Student: What surface of the bacterial mercury transporter does this 93-residue minibinder cover?

Target sequence: MTAIKVEGMSCEHCVQSVTKALESIPGLENIHVDLQKKQAQFTAKGPISMDLVHQAIRKIGFESSDMDS

Starting binder: SNLREVEVDLELLEFKDDSYTVLERTVMRFTARSAKDAARIIADYVMDELGLDEKKTEISHDQNRKGDLIVFLEDENGNFWQVIAYGFARHLQ

Tutor: The binder lays its sheet across parts of two target helices and the neighboring loops and strands, including a pair of cysteines. All structures and binding outcomes here are computed predictions, not laboratory measurements.

Student: Binder Phe72 rests against target Cys11, His13 and Cys14. What does p.Phe72Tyr do?

Tutor: It comes out behind the start in the prediction, with no reliable placement on the target. The added hydroxyl may be hard to accommodate in a snug, largely nonpolar site.

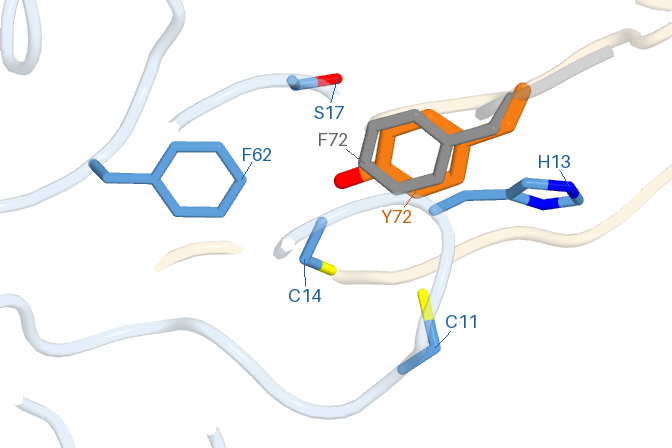
Binder p.Phe72Tyr beside target Cys11, His13 and Cys14, with the old side chain gray, the new one orange and target residues blue. Here and below, any dashes link polar atoms that lie close in one sampled model; only those that persist from model to model count as bonds in the text.

Student: And p.His61Thr/p.Ile84Trp? Binder His61 has no consistent partner, while Ile84 touches target Ile60.

Tutor: That candidate falls far behind the start, and its position is uncertain. Tryptophan might crowd target Ile60, but the two mutations' effects cannot be separated.

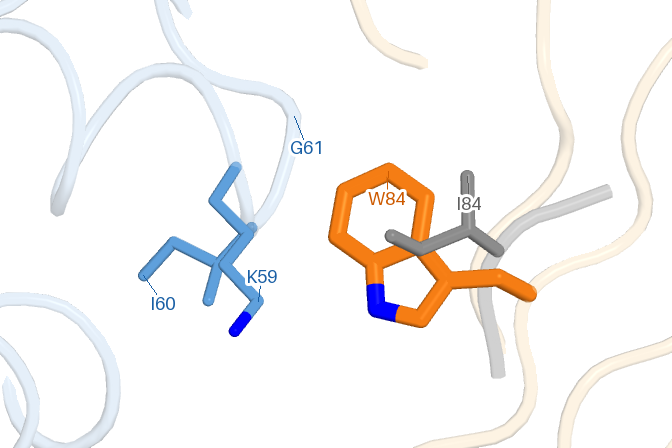
Binder p.Ile84Trp with target Lys59, Ile60 and Gly61.

Student: What if p.Phe72Thr replaces the ring lying against target His13 and the cysteines?

Tutor: The prediction puts it far behind the start, without a dependable arrangement. Threonine is probably too short to fill the ring's space.

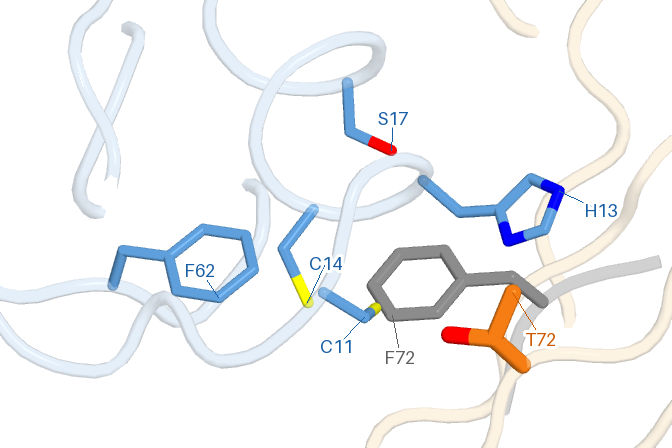
Binder p.Phe72Thr with target Cys11, His13 and Cys14.

Student: Binder Phe80 lies along target His13, Gln16, Ser17 and Lys20. How does p.Phe80Thr fare?

Tutor: It comes out far behind the start. No trustworthy complex emerges, perhaps because a small side chain cannot cover successive turns of that helix.

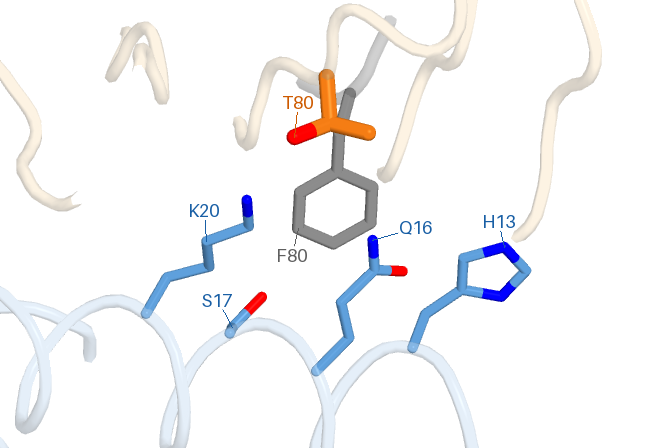
Binder p.Phe80Thr with target His13, Gln16, Ser17 and Lys20.

Student: What about p.Glu58His, where the glutamate just grazes target His13?

Tutor: It comes out about level, so the start stays. Histidine grazes the same residue, suggesting a peripheral position. Elsewhere, binder Arg65 gains a salt bridge to target Glu63, without evident benefit.

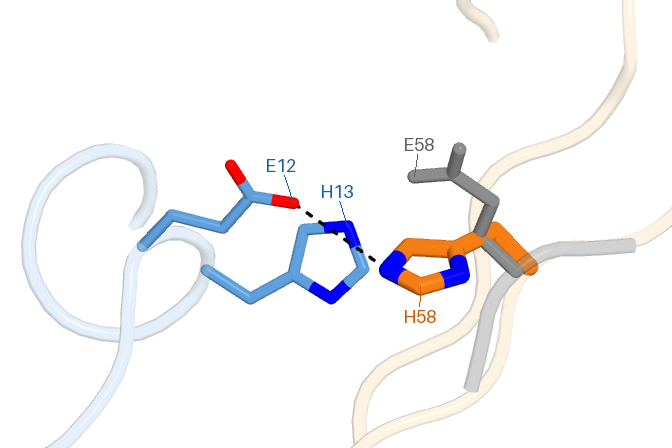
Binder p.Glu58His with target Glu12 and His13.

Student: How does p.Phe72Glu do in place of the ring against target Cys11, His13 and Cys14?

Tutor: It lands far behind the start, with no convincing placement. Burying a charge is probably costly. Together, the substitutions here suggest a need for phenylalanine's size and nonpolar character.

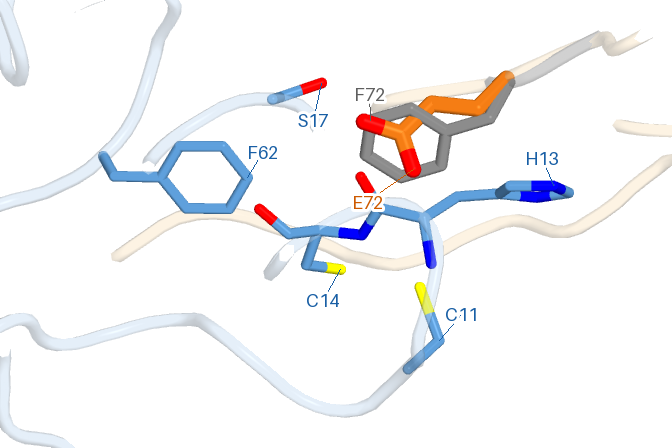
Binder p.Phe72Glu, laid onto the earlier design's pose, with target Cys11, His13 and Cys14.

Student: Binder His61 lacks a regular contact. What happens with p.His61Trp?

Tutor: The prediction is roughly tied with the start, which is retained. Tryptophan only brushes target Ser10, so its bulk probably adds little interface. Binder Arg65 again pairs with target Glu63.

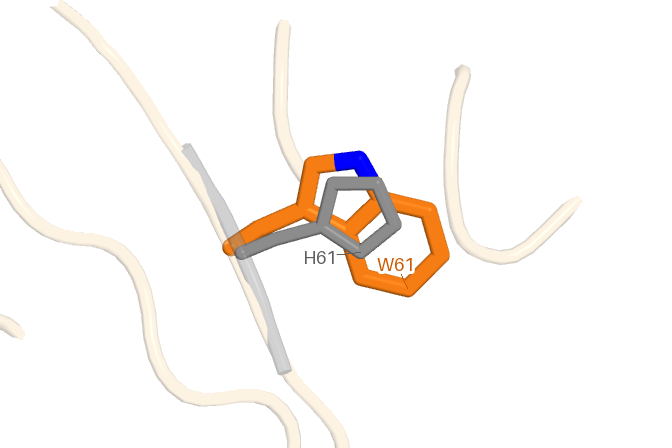
The binder around p.His61Trp.

Student: In a binder loop, Asp18 sits against target Glu23. What of p.Asp18Tyr?

Tutor: It comes out ahead and becomes the best design so far. The tyrosine only skims target Glu23 and Ser24, but binder Tyr20 now meets target Lys20 and hydrogen-bonds to the side chain and backbone of target Ser17. Removing a negative charge beside a glutamate may relieve repulsion.

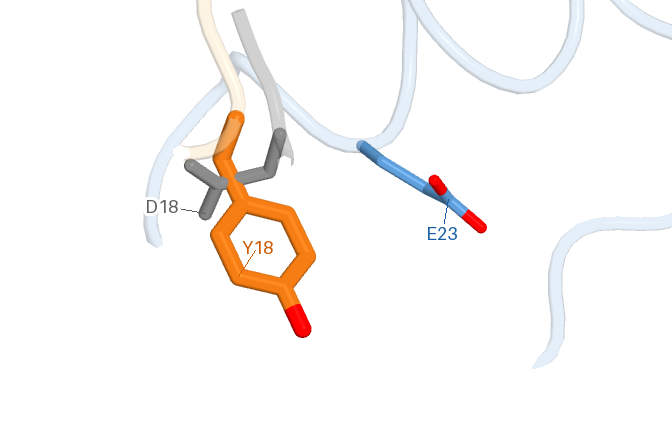
Binder p.Asp18Tyr with target Glu23.

Student: In that design, binder Glu74 hydrogen-bonds to target Gln16. How does p.Glu74Ser compare?

Tutor: It falls behind and is dropped. Serine bonds to target His13 instead. Binder Tyr18 settles against target Glu23, while binder Tyr20 loses its new contacts. Glutamate's reach or charge may suit this spot better.

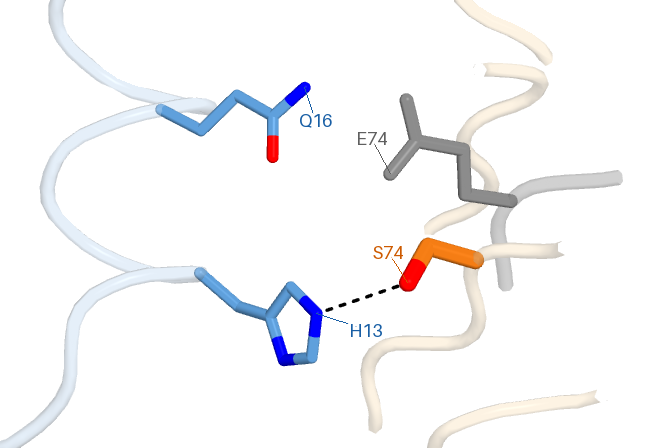
Binder p.Glu74Ser with target His13 and Gln16.

Student: And p.Glu14Lys, at a strand position with no steady target partner?

Tutor: This candidate comes out behind the best design so far. Lysine finds no partner either, and binder Tyr20 loses its contacts with target Ser17 and Lys20. No direct contact explains the result.

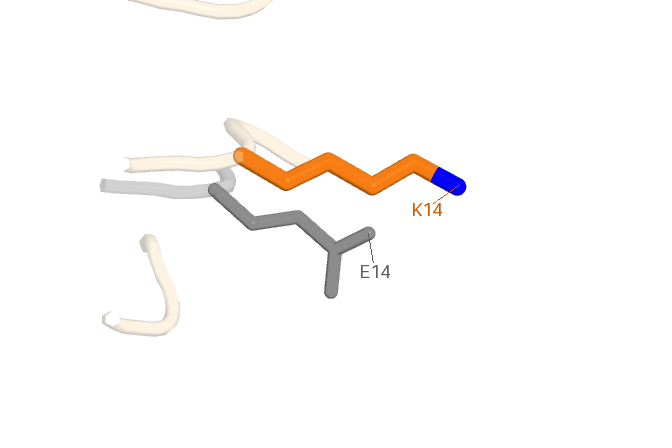
The binder around p.Glu14Lys.

Student: Binder Ile70 contacts target Gly61 and Phe62. What does p.Ile70Leu change?

Tutor: It moves ahead in the prediction and is carried forward. Leucine rests on target Phe62 alone, where its different branching may fit better. Binder Tyr20 loses the same contacts here too, so their loss need not put a candidate behind.

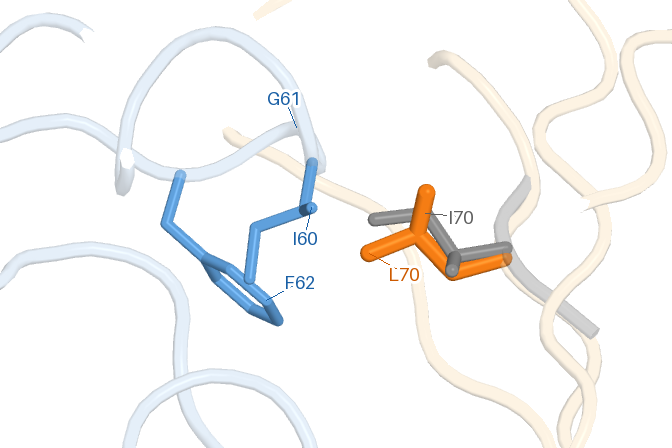
Binder p.Ile70Leu with target Ile60, Gly61 and Phe62.

Student: What about p.Ser19Glu/p.Arg65Leu? Binder Ser19 brushes target Ser24, and binder Arg65, in a loop, forms a salt bridge with target Glu63.

Tutor: The pair comes out ahead, and both are kept. Binder Glu19 has no lasting contact, while Leu65 lies against target Glu7, Gly8 and Glu63. Binder Tyr20 regains target Ser17 and Lys20. Broader packing may outweigh an exposed salt bridge, but neither mutation can be credited alone.

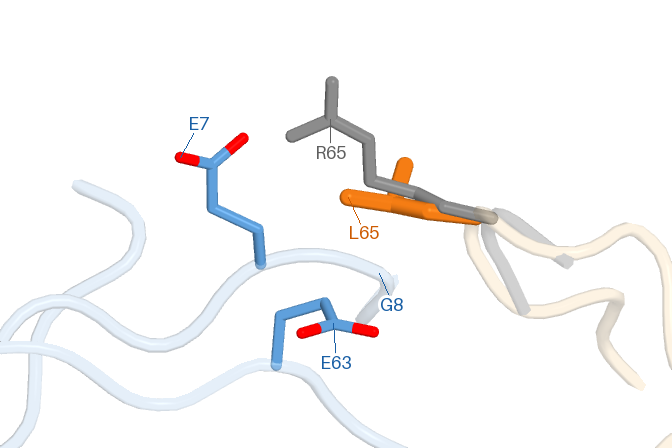
Binder p.Arg65Leu with target Glu7, Gly8 and Glu63.

Student: Next door, binder Lys66 lightly touches target Glu63. How does p.Lys66Gly fare?

Tutor: It finishes about even with the best design so far and is not kept. Glycine has no regular partner, and binder Leu65 slips off target Gly8. The lysine apparently contributes little.

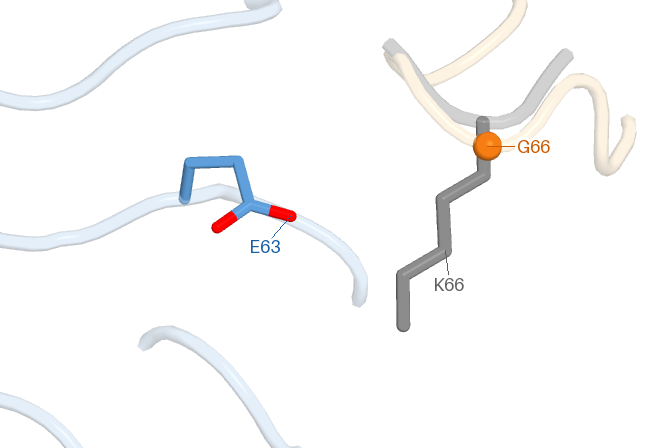
Binder p.Lys66Gly with target Glu63.

Student: Binder Asn64 hydrogen-bonds to the backbone of target Gly61, and binder Phe80 covers target His13, Gln16, Ser17 and Lys20. What happens with p.Asn64Gln/p.Phe80Asp?

Tutor: The prediction places it far behind. Binder Gln64 bonds to the backbone of target Gly8 and touches target Gly8 and Phe62, while binder Asp80 forms a salt bridge with target Lys20. Contacts shift elsewhere too, with binder Tyr20 leaving target Ala21 and bonding to target Lys59. Losing the ring is a plausible cause, given p.Phe80Thr, though the glutamine may contribute.

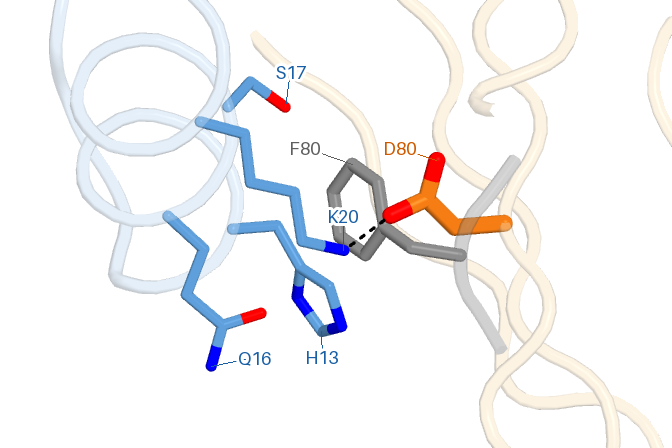
Binder p.Phe80Asp with target His13, Gln16, Ser17 and Lys20.

Student: Binder Phe15 leans on target Lys20. What does p.Phe15Asp do?

Tutor: It comes out far behind the best design so far. Aspartate still touches the lysine and adds a salt bridge, while binder Tyr20 loses its bond to the backbone of target Ser17. A charge pair probably cannot replace a ring covering lysine's hydrocarbon stem.

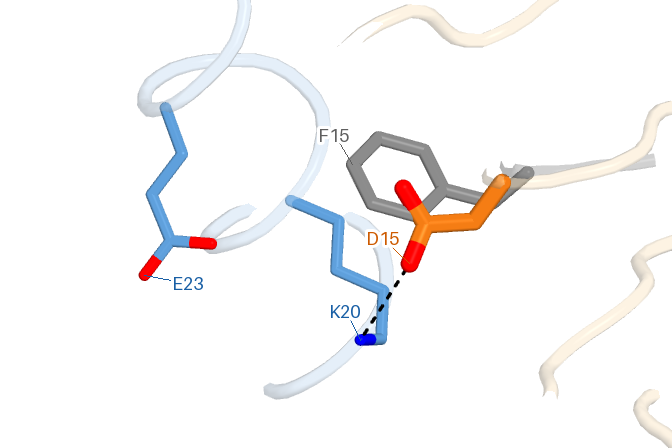
Binder p.Phe15Asp with target Lys20 and Glu23.

Student: And p.Gln63Ile, where the glutamine scarcely reaches target Gly8?

Tutor: That one comes out ahead and is kept. Isoleucine is just as marginal, while binder Asp62 loses its bond to the backbone of target Ser10 and binder Leu65 leaves target Gly8. These contacts do not explain the gain, though isoleucine's preference for strands might help.

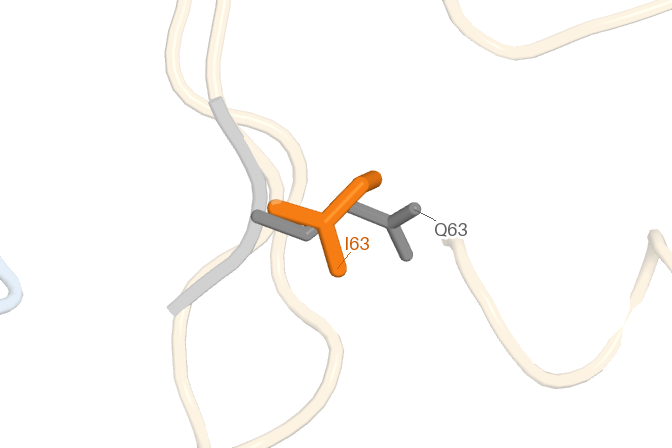
The binder around p.Gln63Ile.

Student: Binder Asp62 hydrogen-bonds to target Ser10 and touches target Cys14. How does p.Asp62Asn compare?

Tutor: It pulls ahead in the prediction, becoming the best design so far. Asparagine keeps those contacts and adds a hydrogen bond to the backbone of target Gly8. Its amide can donate to a carbonyl, as charged aspartate cannot, which may account for the gain.

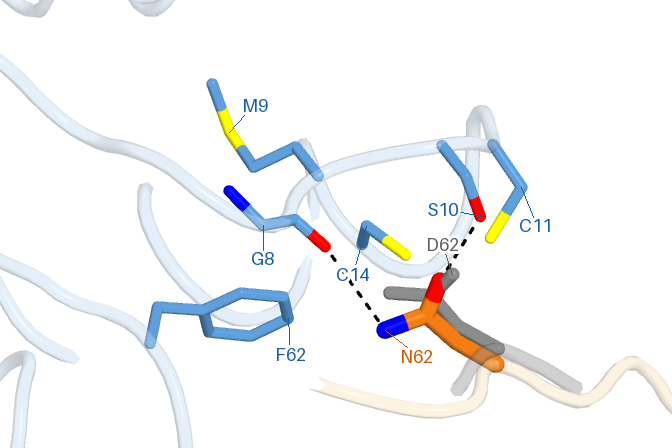
Binder p.Asp62Asn with target Gly8, Ser10 and Cys14.

Student: Binder Tyr18 skims target Glu23 and Ser24. What about p.Tyr18His?

Tutor: The two come out about level, so tyrosine stays. Histidine makes the same faint contacts, fitting the idea that removing aspartate's charge matters more than which ring replaces it.

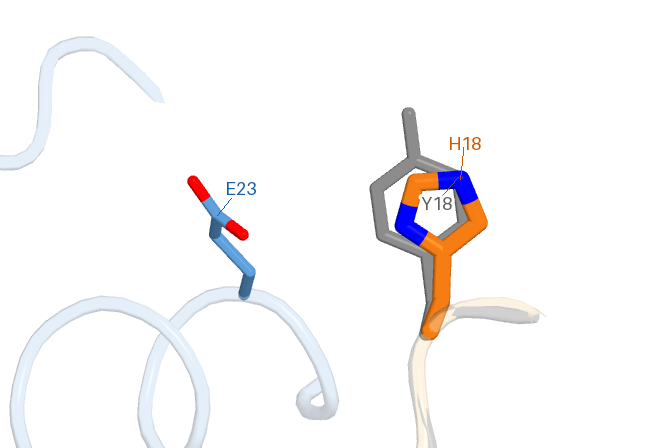
Binder p.Tyr18His with target Glu23.

Student: Binder Glu74 now hydrogen-bonds to target His13. What does p.Glu74Asn do?

Tutor: It comes out behind. Asparagine bonds to target Gln16, while binder Phe72 loses target Cys11 and binder Phe80 loses target His13. As with serine, a shorter, neutral side chain seems less suitable.

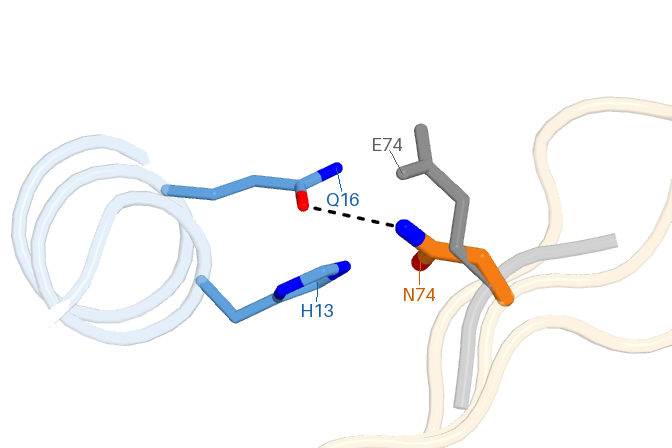
Binder p.Glu74Asn with target His13 and Gln16.

Student: Which design is best overall?

Tutor: The one carrying p.Asp18Tyr/p.Ser19Glu/p.Asp62Asn/p.Gln63Ile/p.Arg65Leu/p.Ile70Leu. It comes out far ahead of the start, with a confidently predicted interface.

Its sequence is: SNLREVEVDLELLEFKDYEYTVLERTVMRFTARSAKDAARIIADYVMDELGLDEKKTEISHNINLKGDLLVFLEDENGNFWQVIAYGFARHLQ

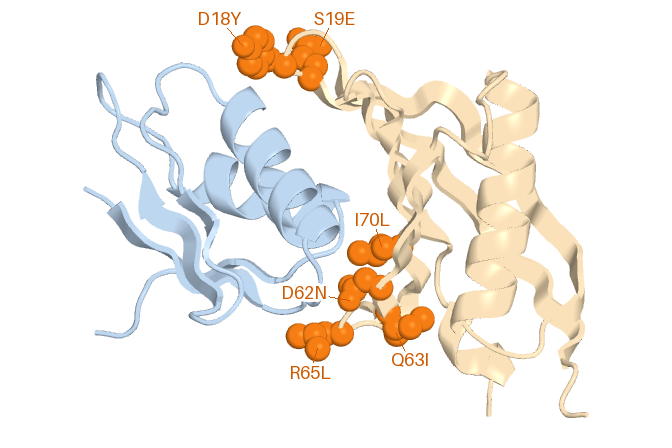
The final complex, with the target pale blue, the binder pale orange and side chains that differ from the start as orange spheres.

Student: So what does this target want from a binder?

Tutor: The predictions favor aromatic cover along the target helix: binder Phe72 against target His13 and the cysteines, binder Phe80 between target His13 and Lys20, and binder Phe15 on that lysine. Alongside, they favor aliphatic side chains, with binder Leu70 on target Phe62 and binder Ile84 on target Ile60.

Around this packing, they favor a hydrogen-bond donor at binder position 62, facing the backbone of target Gly8, and glutamate at binder position 74, near target His13. Binder Tyr20 and Gln82 bond to target Ser17, binder Ser60 to target His13, and binder Asn64 to target Gly61, although no candidate tests these individually. At the binder's edges, the predictions favor an uncharged ring at 18, isoleucine at 63, and Leu65 together with Glu19.

They disfavor trading the interface phenylalanines for small or acidic residues, even when a salt bridge results, as well as adding a hydroxyl to binder Phe72 or replacing binder Glu74 with a short, neutral side chain.